Engineer: The binder covers a patch on the bacterial divalent-cation tolerance protein CutA made of one helix face, the end of another helix, and nearby loops and strands.

The target sequence is: MSKKTEYCVVMTTCPTQLEADTHARAIIEKGLGACVQTSQIQSHYQWEGKVQTENEILMRIKTTCAKYSDVEAYLVAEHSYEVPQIIQLPITAGLSEYLDWVKKETK

The starting minibinder, 89 residues long, is: QQQQQNILEALADRNFPEEQLREEIRMYRIVIRRLIEILQAEIRRFRNSSSREDRRESARKIVRIIRKIARSIRFKRFLQIHLRRVQQQ

The predicted pose of the binder on its target:
Amino acid sequence: MSKKTEYCVVMTTCPTQLEADTHARAIIEKGLGACVQTSQIQSHYQWEGKVQTENEILMRIKTTCAKYSDVEAYLVAEHSYEVPQIIQLPITAGLSEYLDWVKKETK
Amino acid sequence: QQQQQNILEALADRNFPEEQLREEIRMYRIVIRRLIEILQAEIRRFRNSSSREDRRESARKIVRIIRKIARSIRFKRFLQIHLRRVQQQ
């Protein structure tokens, strides 16, 4: 089976670091991801006809494609936004020992 | 209750500076206002629905939005409590 379809990064954005940290803890504890990385970003988007600029927290969740739907379900339920960004980016290549670790840490 | 424990543990793991606490409280004020606007729009859709299935779907969304408002208020409350403690030191 091709490894390029087995692993992925799930990306979402949170309004605050506190919320991102809260979700990161839950995702790791539930075995939904091996690692969650956060970074402060600036988002630009249309809202009610105007371009908005807001500081947000980007979450990168290293996991398996088998877990994507469980991660999505968690975020849909627990995220403060009604329609949060939730997207999956496939990992097409990676250090095998690292990817083995990702698989080991996700249930 | 489990949500509150996860929030408390996240706060304990990180030393949030006062400026960041203020900014995050501000962000939740925006989030809550937008959720209220979305809720008002969904209530109008519920009232204007002509089919039982459309009305049920709208009702499910209304409940979900109310829960997200409550969660956002909880996050903001914990930030406010923590900010007060930092300001009193």

Analyst: All structures and binding effects here come from computation, not measurement. Each round mutates the parent, meaning the best design so far.

Engineer: Round one makes E24L, I65V, K68G and R71L. Is predicted binding stronger or weaker?

Analyst: Far weaker in the prediction, with no reliable placement. In the parent, E24 hydrogen-bonds to the target backbone at Q17 and L18, K68 at V76, H79 and Y81, and R71 at E78. Leucine and glycine lack side chains that can do this, a plausible cause, though no mutation is isolated.

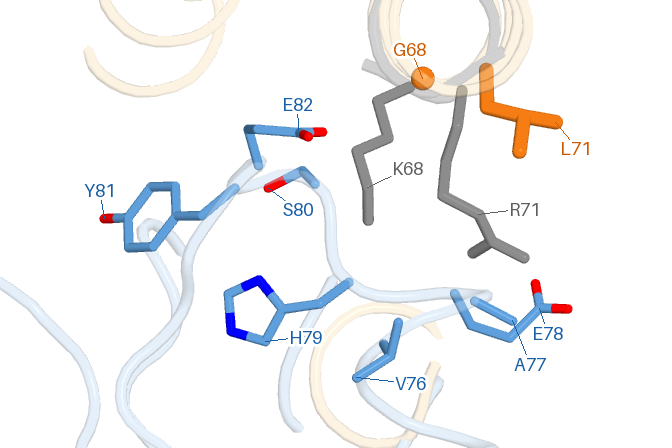
K68G and R71L on the parent's pose near target V76 to E82, with old side chains gray, new ones orange and target residues blue. Here and below, any dashes link polar atoms that lie close in one sampled model; the discussion ignores those that don't recur across predictions.

Engineer: Is the A10I, E24L, M27H variant expected to bind worse?

Analyst: Yes, far worse, and it finds no dependable pose. Binder A10 originally rests against target D21, and binder M27 against target P15 and E54. E24L is common to both failures, which casts suspicion on losing its backbone hydrogen bonds.

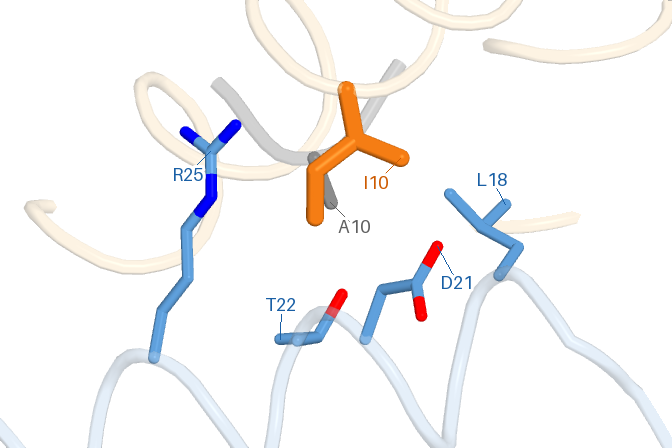
A10I beside target L18, D21, T22 and R25.

Engineer: How do A10L, R64Y and L79Y affect the bound state?

Analyst: It is predicted to be greatly destabilised. Tyrosine cannot keep binder R64's salt bridge to target E82, and the other mutations add bulk near target D21 and L18. Without a trustworthy pose, crowding is only a guess.

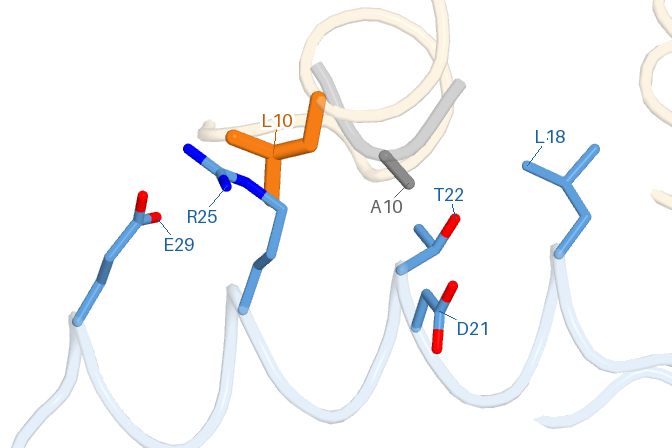
A10L on the parent's pose near target L18, D21 and R25.

Engineer: Gain, loss or no change from D13W with R34F?

Analyst: A predicted loss. The new rings still lie against target R25 and W47 respectively, but the salt bridge to target R25 and the hydrogen bond to target Y45 disappear. Packing alone seems a poor substitute for these polar contacts.

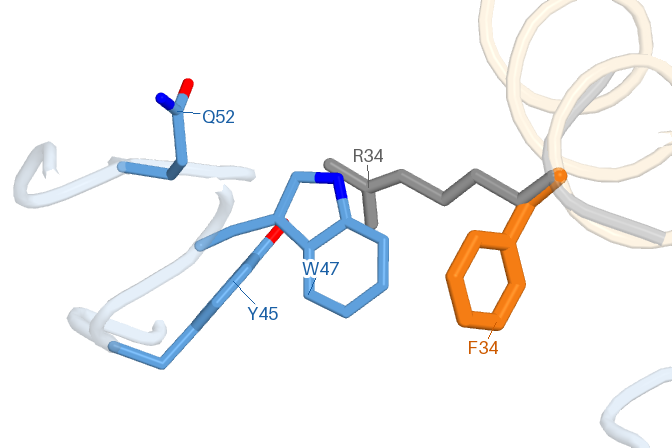
R34F beside target Y45, W47 and Q52.

Engineer: Stronger or weaker with L11I and L79E?

Analyst: Weaker, as modelled. Both binder leucines cover target L18. Isoleucine only grazes it, while glutamate keeps contact but brings charge to a hydrophobic side chain, probably a poor match. Binder E24 also loses its bond to that residue's backbone.

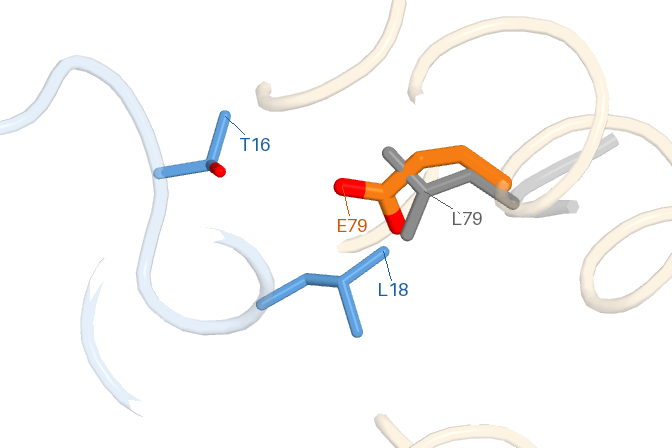
L79E beside target T16 and L18.

Engineer: Is the I30R, R44E, F75Y variant going to bind worse?

Analyst: No, it is predicted to bind better, and becomes the parent. Binder I30 hardly reaches target E54, whereas arginine packs against it and takes over the salt bridge from binder R26. Binder Y75 keeps phenylalanine's contacts with target L18, E19 and T22, and position 44 makes no lasting contact either way. The arginine is the likeliest contributor, though untested alone.

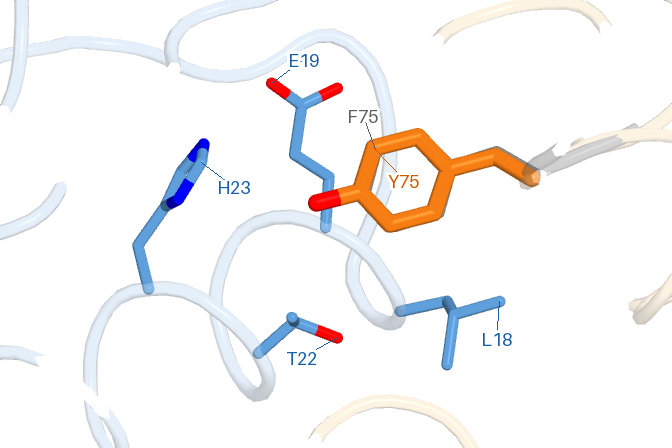
F75Y beside target L18, E19, T22 and H23.

Engineer: What do R14G, M27Q, Y28F and R71I do to the bound state?

Analyst: They destabilise it in the prediction. The binder gives up R14's salt bridge to target D21 and R71's to target E78. Removing its Y28 hydroxyl also removes hydrogen bonds to target T16 and E19. Binder Q27 gains a bond to the backbone of target N55, apparently too little compensation.

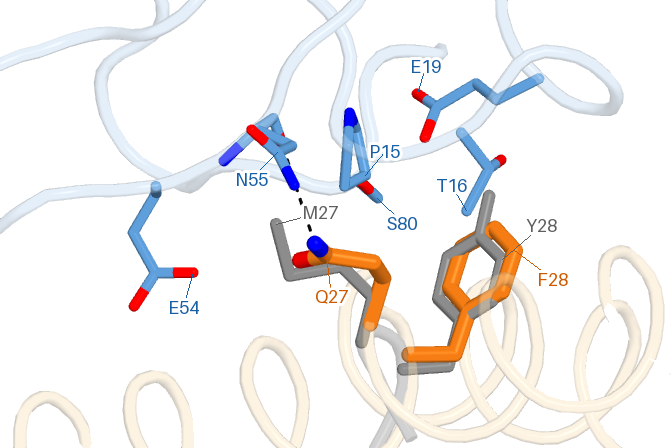
Y28F and M27Q near target P15, T16, E19 and N55.

Engineer: Gain, loss or no change from E23L, R30K and R64T?

Analyst: A computed loss. Binder E23's hydrogen bond to target N55 goes, as does binder R64's salt bridge to target E82. Lysine at 30 still pairs with target E54 but lacks arginine's packing. Any of these could matter.

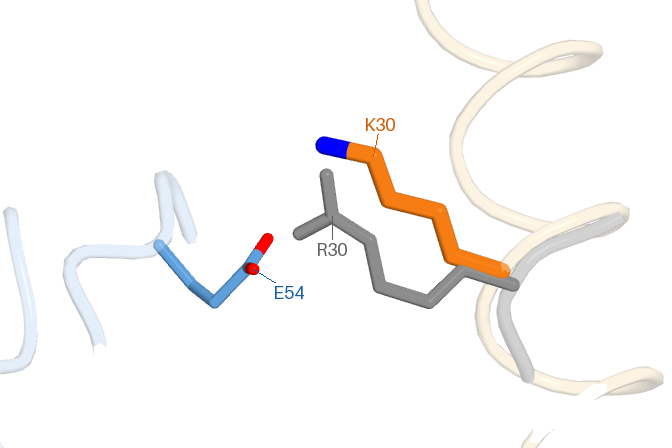
R30K beside target E54.

Engineer: Which word fits N6R with A10V, stronger or weaker?

Analyst: Stronger, by prediction, and both carry forward. Where asparagine only brushes the target, binder R6 lies along target R25 and A26 and forms a salt bridge with E29, despite the target's positive K30 nearby. Valine extends alanine's contact with target D21 to L18 and R25. Together they seem to outweigh binder E9's lost salt bridge to target R25.

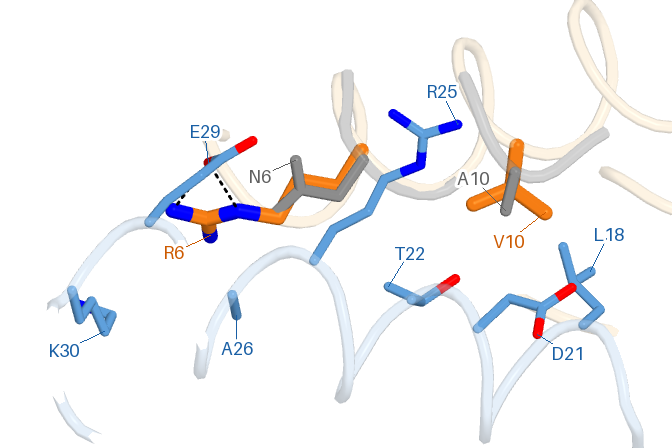
N6R and A10V near target L18, D21, R25, A26 and E29.

Engineer: Is the R6Q, V10A, F16Y variant going to bind worse?

Analyst: Yes, the prediction is worse. Glutamine drops the salt bridge to target E29, and alanine no longer reaches target L18 or R25. Binder Y16 adds a hydrogen bond to target D21 and binder E9 regains its salt bridge, but apparently these do not make up the difference.

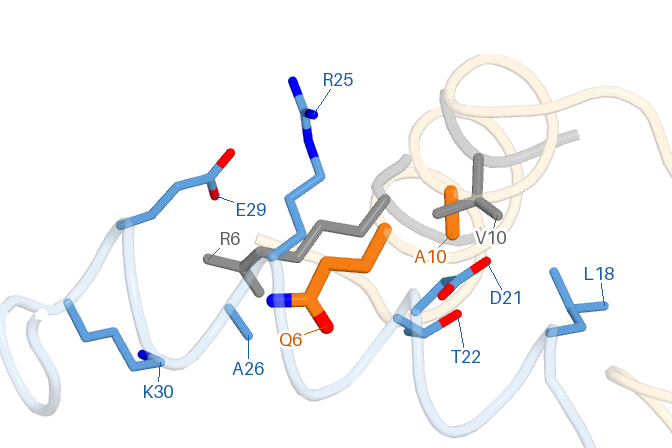
V10A and R6Q near target D21, T22, A26 and E29.

Engineer: How would you characterise the bound state after I7P, R14Q, M27Q and Y28F?

Analyst: Destabilised, as modelled. Proline loses binder I7's packing against target L18 and T22 and may distort the first helix. Binder Q14 offers target D21 a hydrogen bond in place of a salt bridge. Binder F28 again cannot hydrogen-bond to target T16 and E19, although binder Q27 bonds to target E54 and N55.

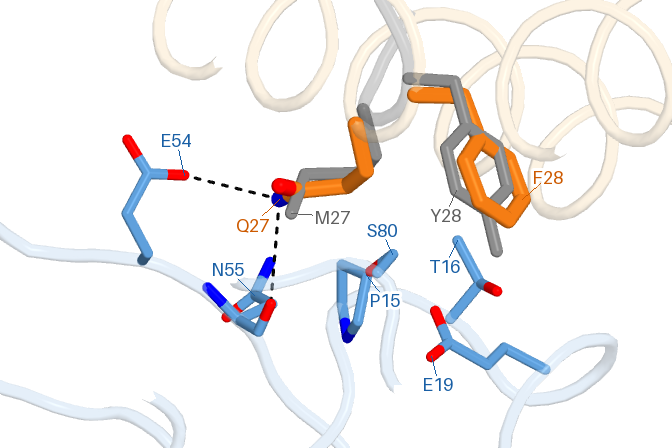
M27Q and Y28F near target T16, E19, E54 and N55.

Engineer: Gain, loss or no change from I38M, K68P and R71K?

Analyst: A large predicted loss, with no credible pose. Proline cannot supply binder K68's hydrogen bonds to the target backbone and may kink the third helix. Glycine here also accompanies a collapse, so lost bonds, a weakened helix or both may be responsible.

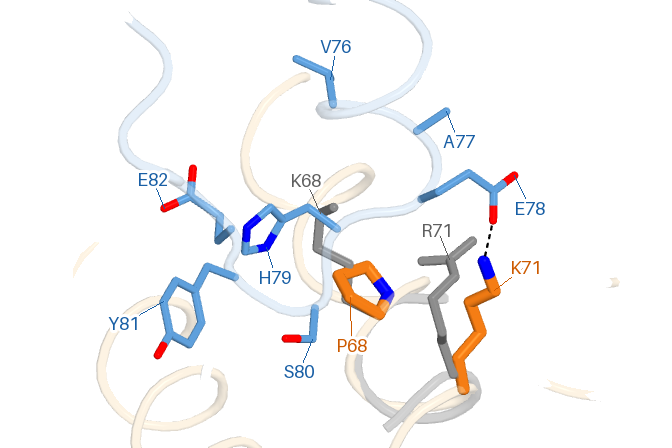
K68P and R71K near target V76 to E82.

Engineer: Stronger or weaker with Q3A, R34A and L35V?

Analyst: Predicted binding is weaker. In this parent, Q3 touches target T22 and hydrogen-bonds to target Y74, while binder R34 engages target Y45, W47 and E54. Neither alanine holds a contact, probably because it is too short. Binder position 35 is marginal before and after.

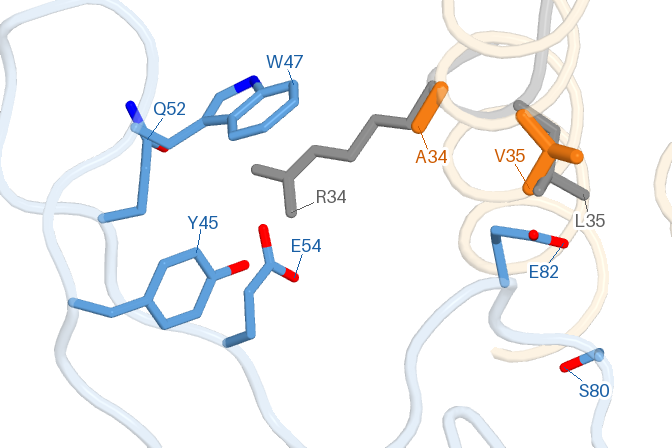
R34A and L35V near target Y45, W47, E54 and S80.

Engineer: Is the R14H, I38K, S72H variant expected to bind worse?

Analyst: Yes, far worse, with no convincing placement. The mutations remove the arginine paired with target D21, put a charge where isoleucine meets target W47, and add bulk near target S80. The contacts cannot say which matters most.

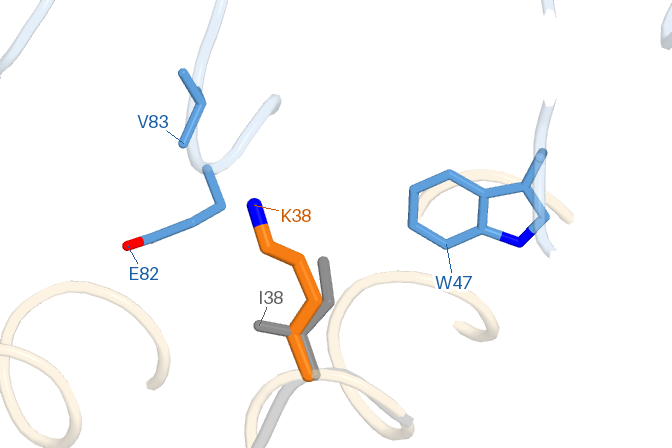
I38K on the parent's pose near target W47, E82 and V83.

Engineer: What is the impact of Y28H, L35M and K68R on the bound state?

Analyst: It is computed to be less stable. Binder H28 keeps the hydrogen bond to target T16 but loses E19. Binder R68 bonds to the target backbone at Y81 and E82, leaving V76 and H79, and binder R71 loses its salt bridge. Position 35 stays peripheral. Similar chemistry seems insufficient when the geometry changes.

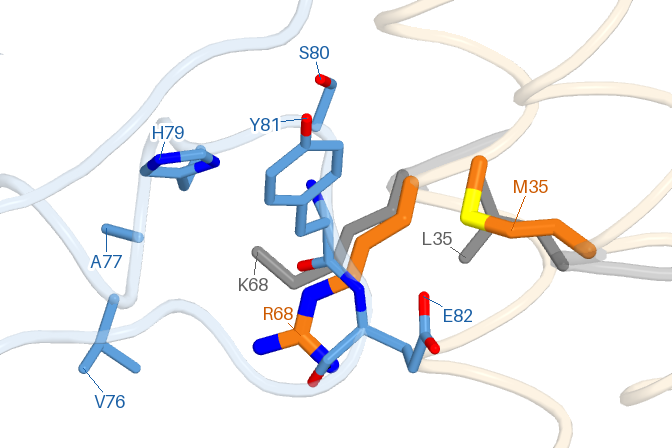
K68R and L35M near target V76, H79, Y81 and E82.

Engineer: Gain, loss or no change from M27Q, I38L, R56A and R71I?

Analyst: A predicted gain, giving a new parent. At binder position 27, packing against target P15 gives way to a bond to the target's N55 backbone. Binder L38 reaches target E82 as well as W47, and binder I71 trades polar bonds for packing across target E78 and S80. Position 56 stays off the interface. M27Q and R71I also occur in losing variants, so those losses may stem from their companions, such as Y28F or replacing binder R14.

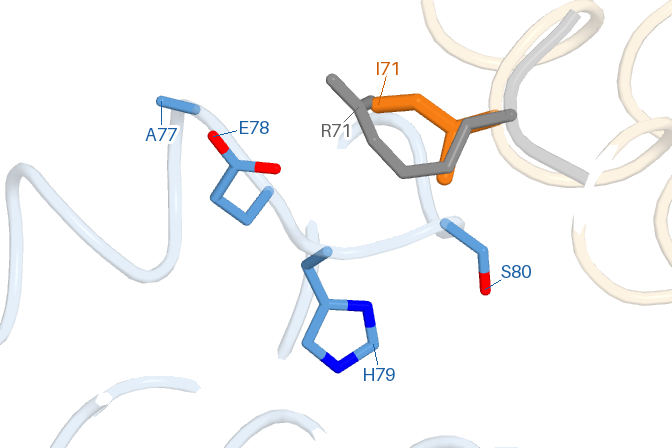
R71I beside target A77, E78, H79 and S80.

Engineer: Stronger or weaker with E24M, L35V and Y75L?

Analyst: Far weaker by prediction, with no settled pose. Methionine cannot reproduce binder E24's backbone bonds, and every variant replacing that glutamate fares this badly. Still, removing the ring over target L18, E19 and T22, or shortening binder L35, now against target E82, could contribute.

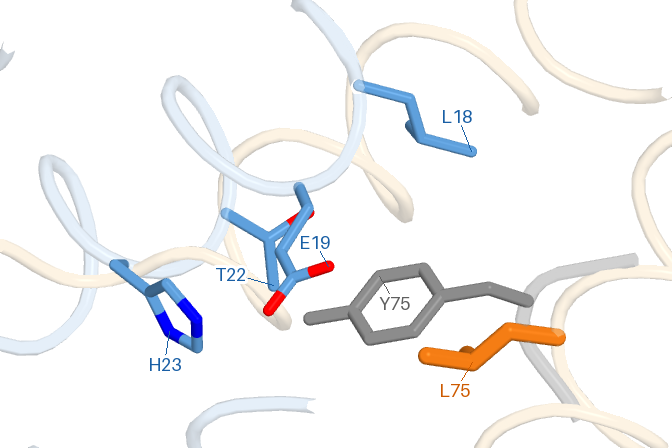
Y75L on the parent's pose near target L18, E19 and T22.

Engineer: Is the R34L, Y75R variant going to bind worse?

Analyst: Yes, worse in the model, so the parent stays. Binder L34 only skims target W47 and loses arginine's bonds to target Y45 and E54. Binder R75 gains a salt bridge to target E19 and a backbone bond to target E78, but leaves target L18 and T22. The new polar contacts apparently cannot cover those losses.

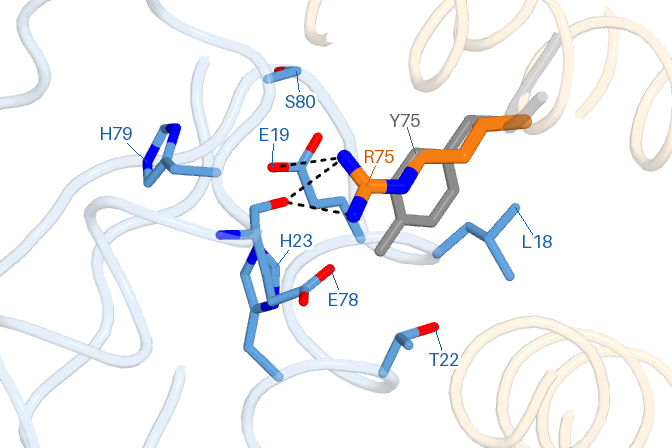
Y75R near target L18, E19, T22 and E78.

Engineer: Which design comes out best, and what does this target want?

Analyst: The round sixteen design, predicted to bind far better than the start, with a confidently modelled interface. It carries N6R, A10V, M27Q, I30R, I38L, R44E, R56A, R71I and F75Y.

Its sequence is: QQQQQRILEVLADRNFPEEQLREEIRQYRRVIRRLIELLQAEIERFRNSSSREDRAESARKIVRIIRKIAISIRYKRFLQIHLRRVQQQ

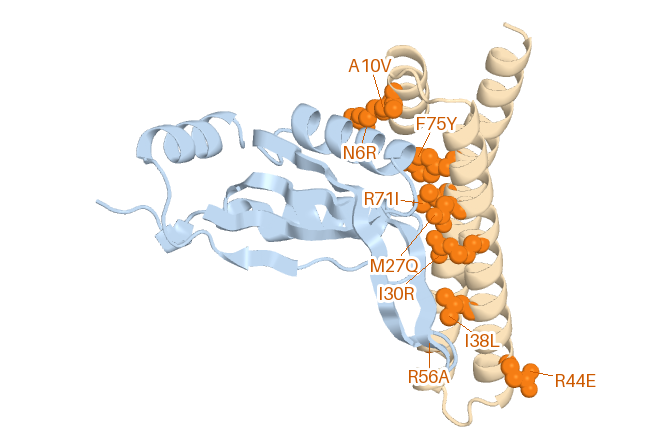
The final complex, target pale blue and binder pale orange, with side chains that differ from the start as orange spheres.

Analyst: Because mutations come in groups, single-position preferences are inferences. The predictions favor hydrophobic cover around target L18, from binder I7, V10, L11, F16, L79 and an aromatic ring at 75. They also favor leucine at 38 against target W47, and accept isoleucine at 71.

Around that packing, they favor well-placed hydrogen bonds: binder E24 and K68 to the target backbone, and binder Y28 to target T16 and E19. Arginines suit the acidic surface, with binder positions 6, 14 and 64 facing target E29, D21 and E82 respectively, and 30 and 34 sharing target E54. Binder D13 complements target R25.

They disfavor variants that replace binder E24, Y28, R34 or K68, put proline or glycine in the contacting helices, go larger than valine at 10, or bring charge to packing positions 38, 75 and 79.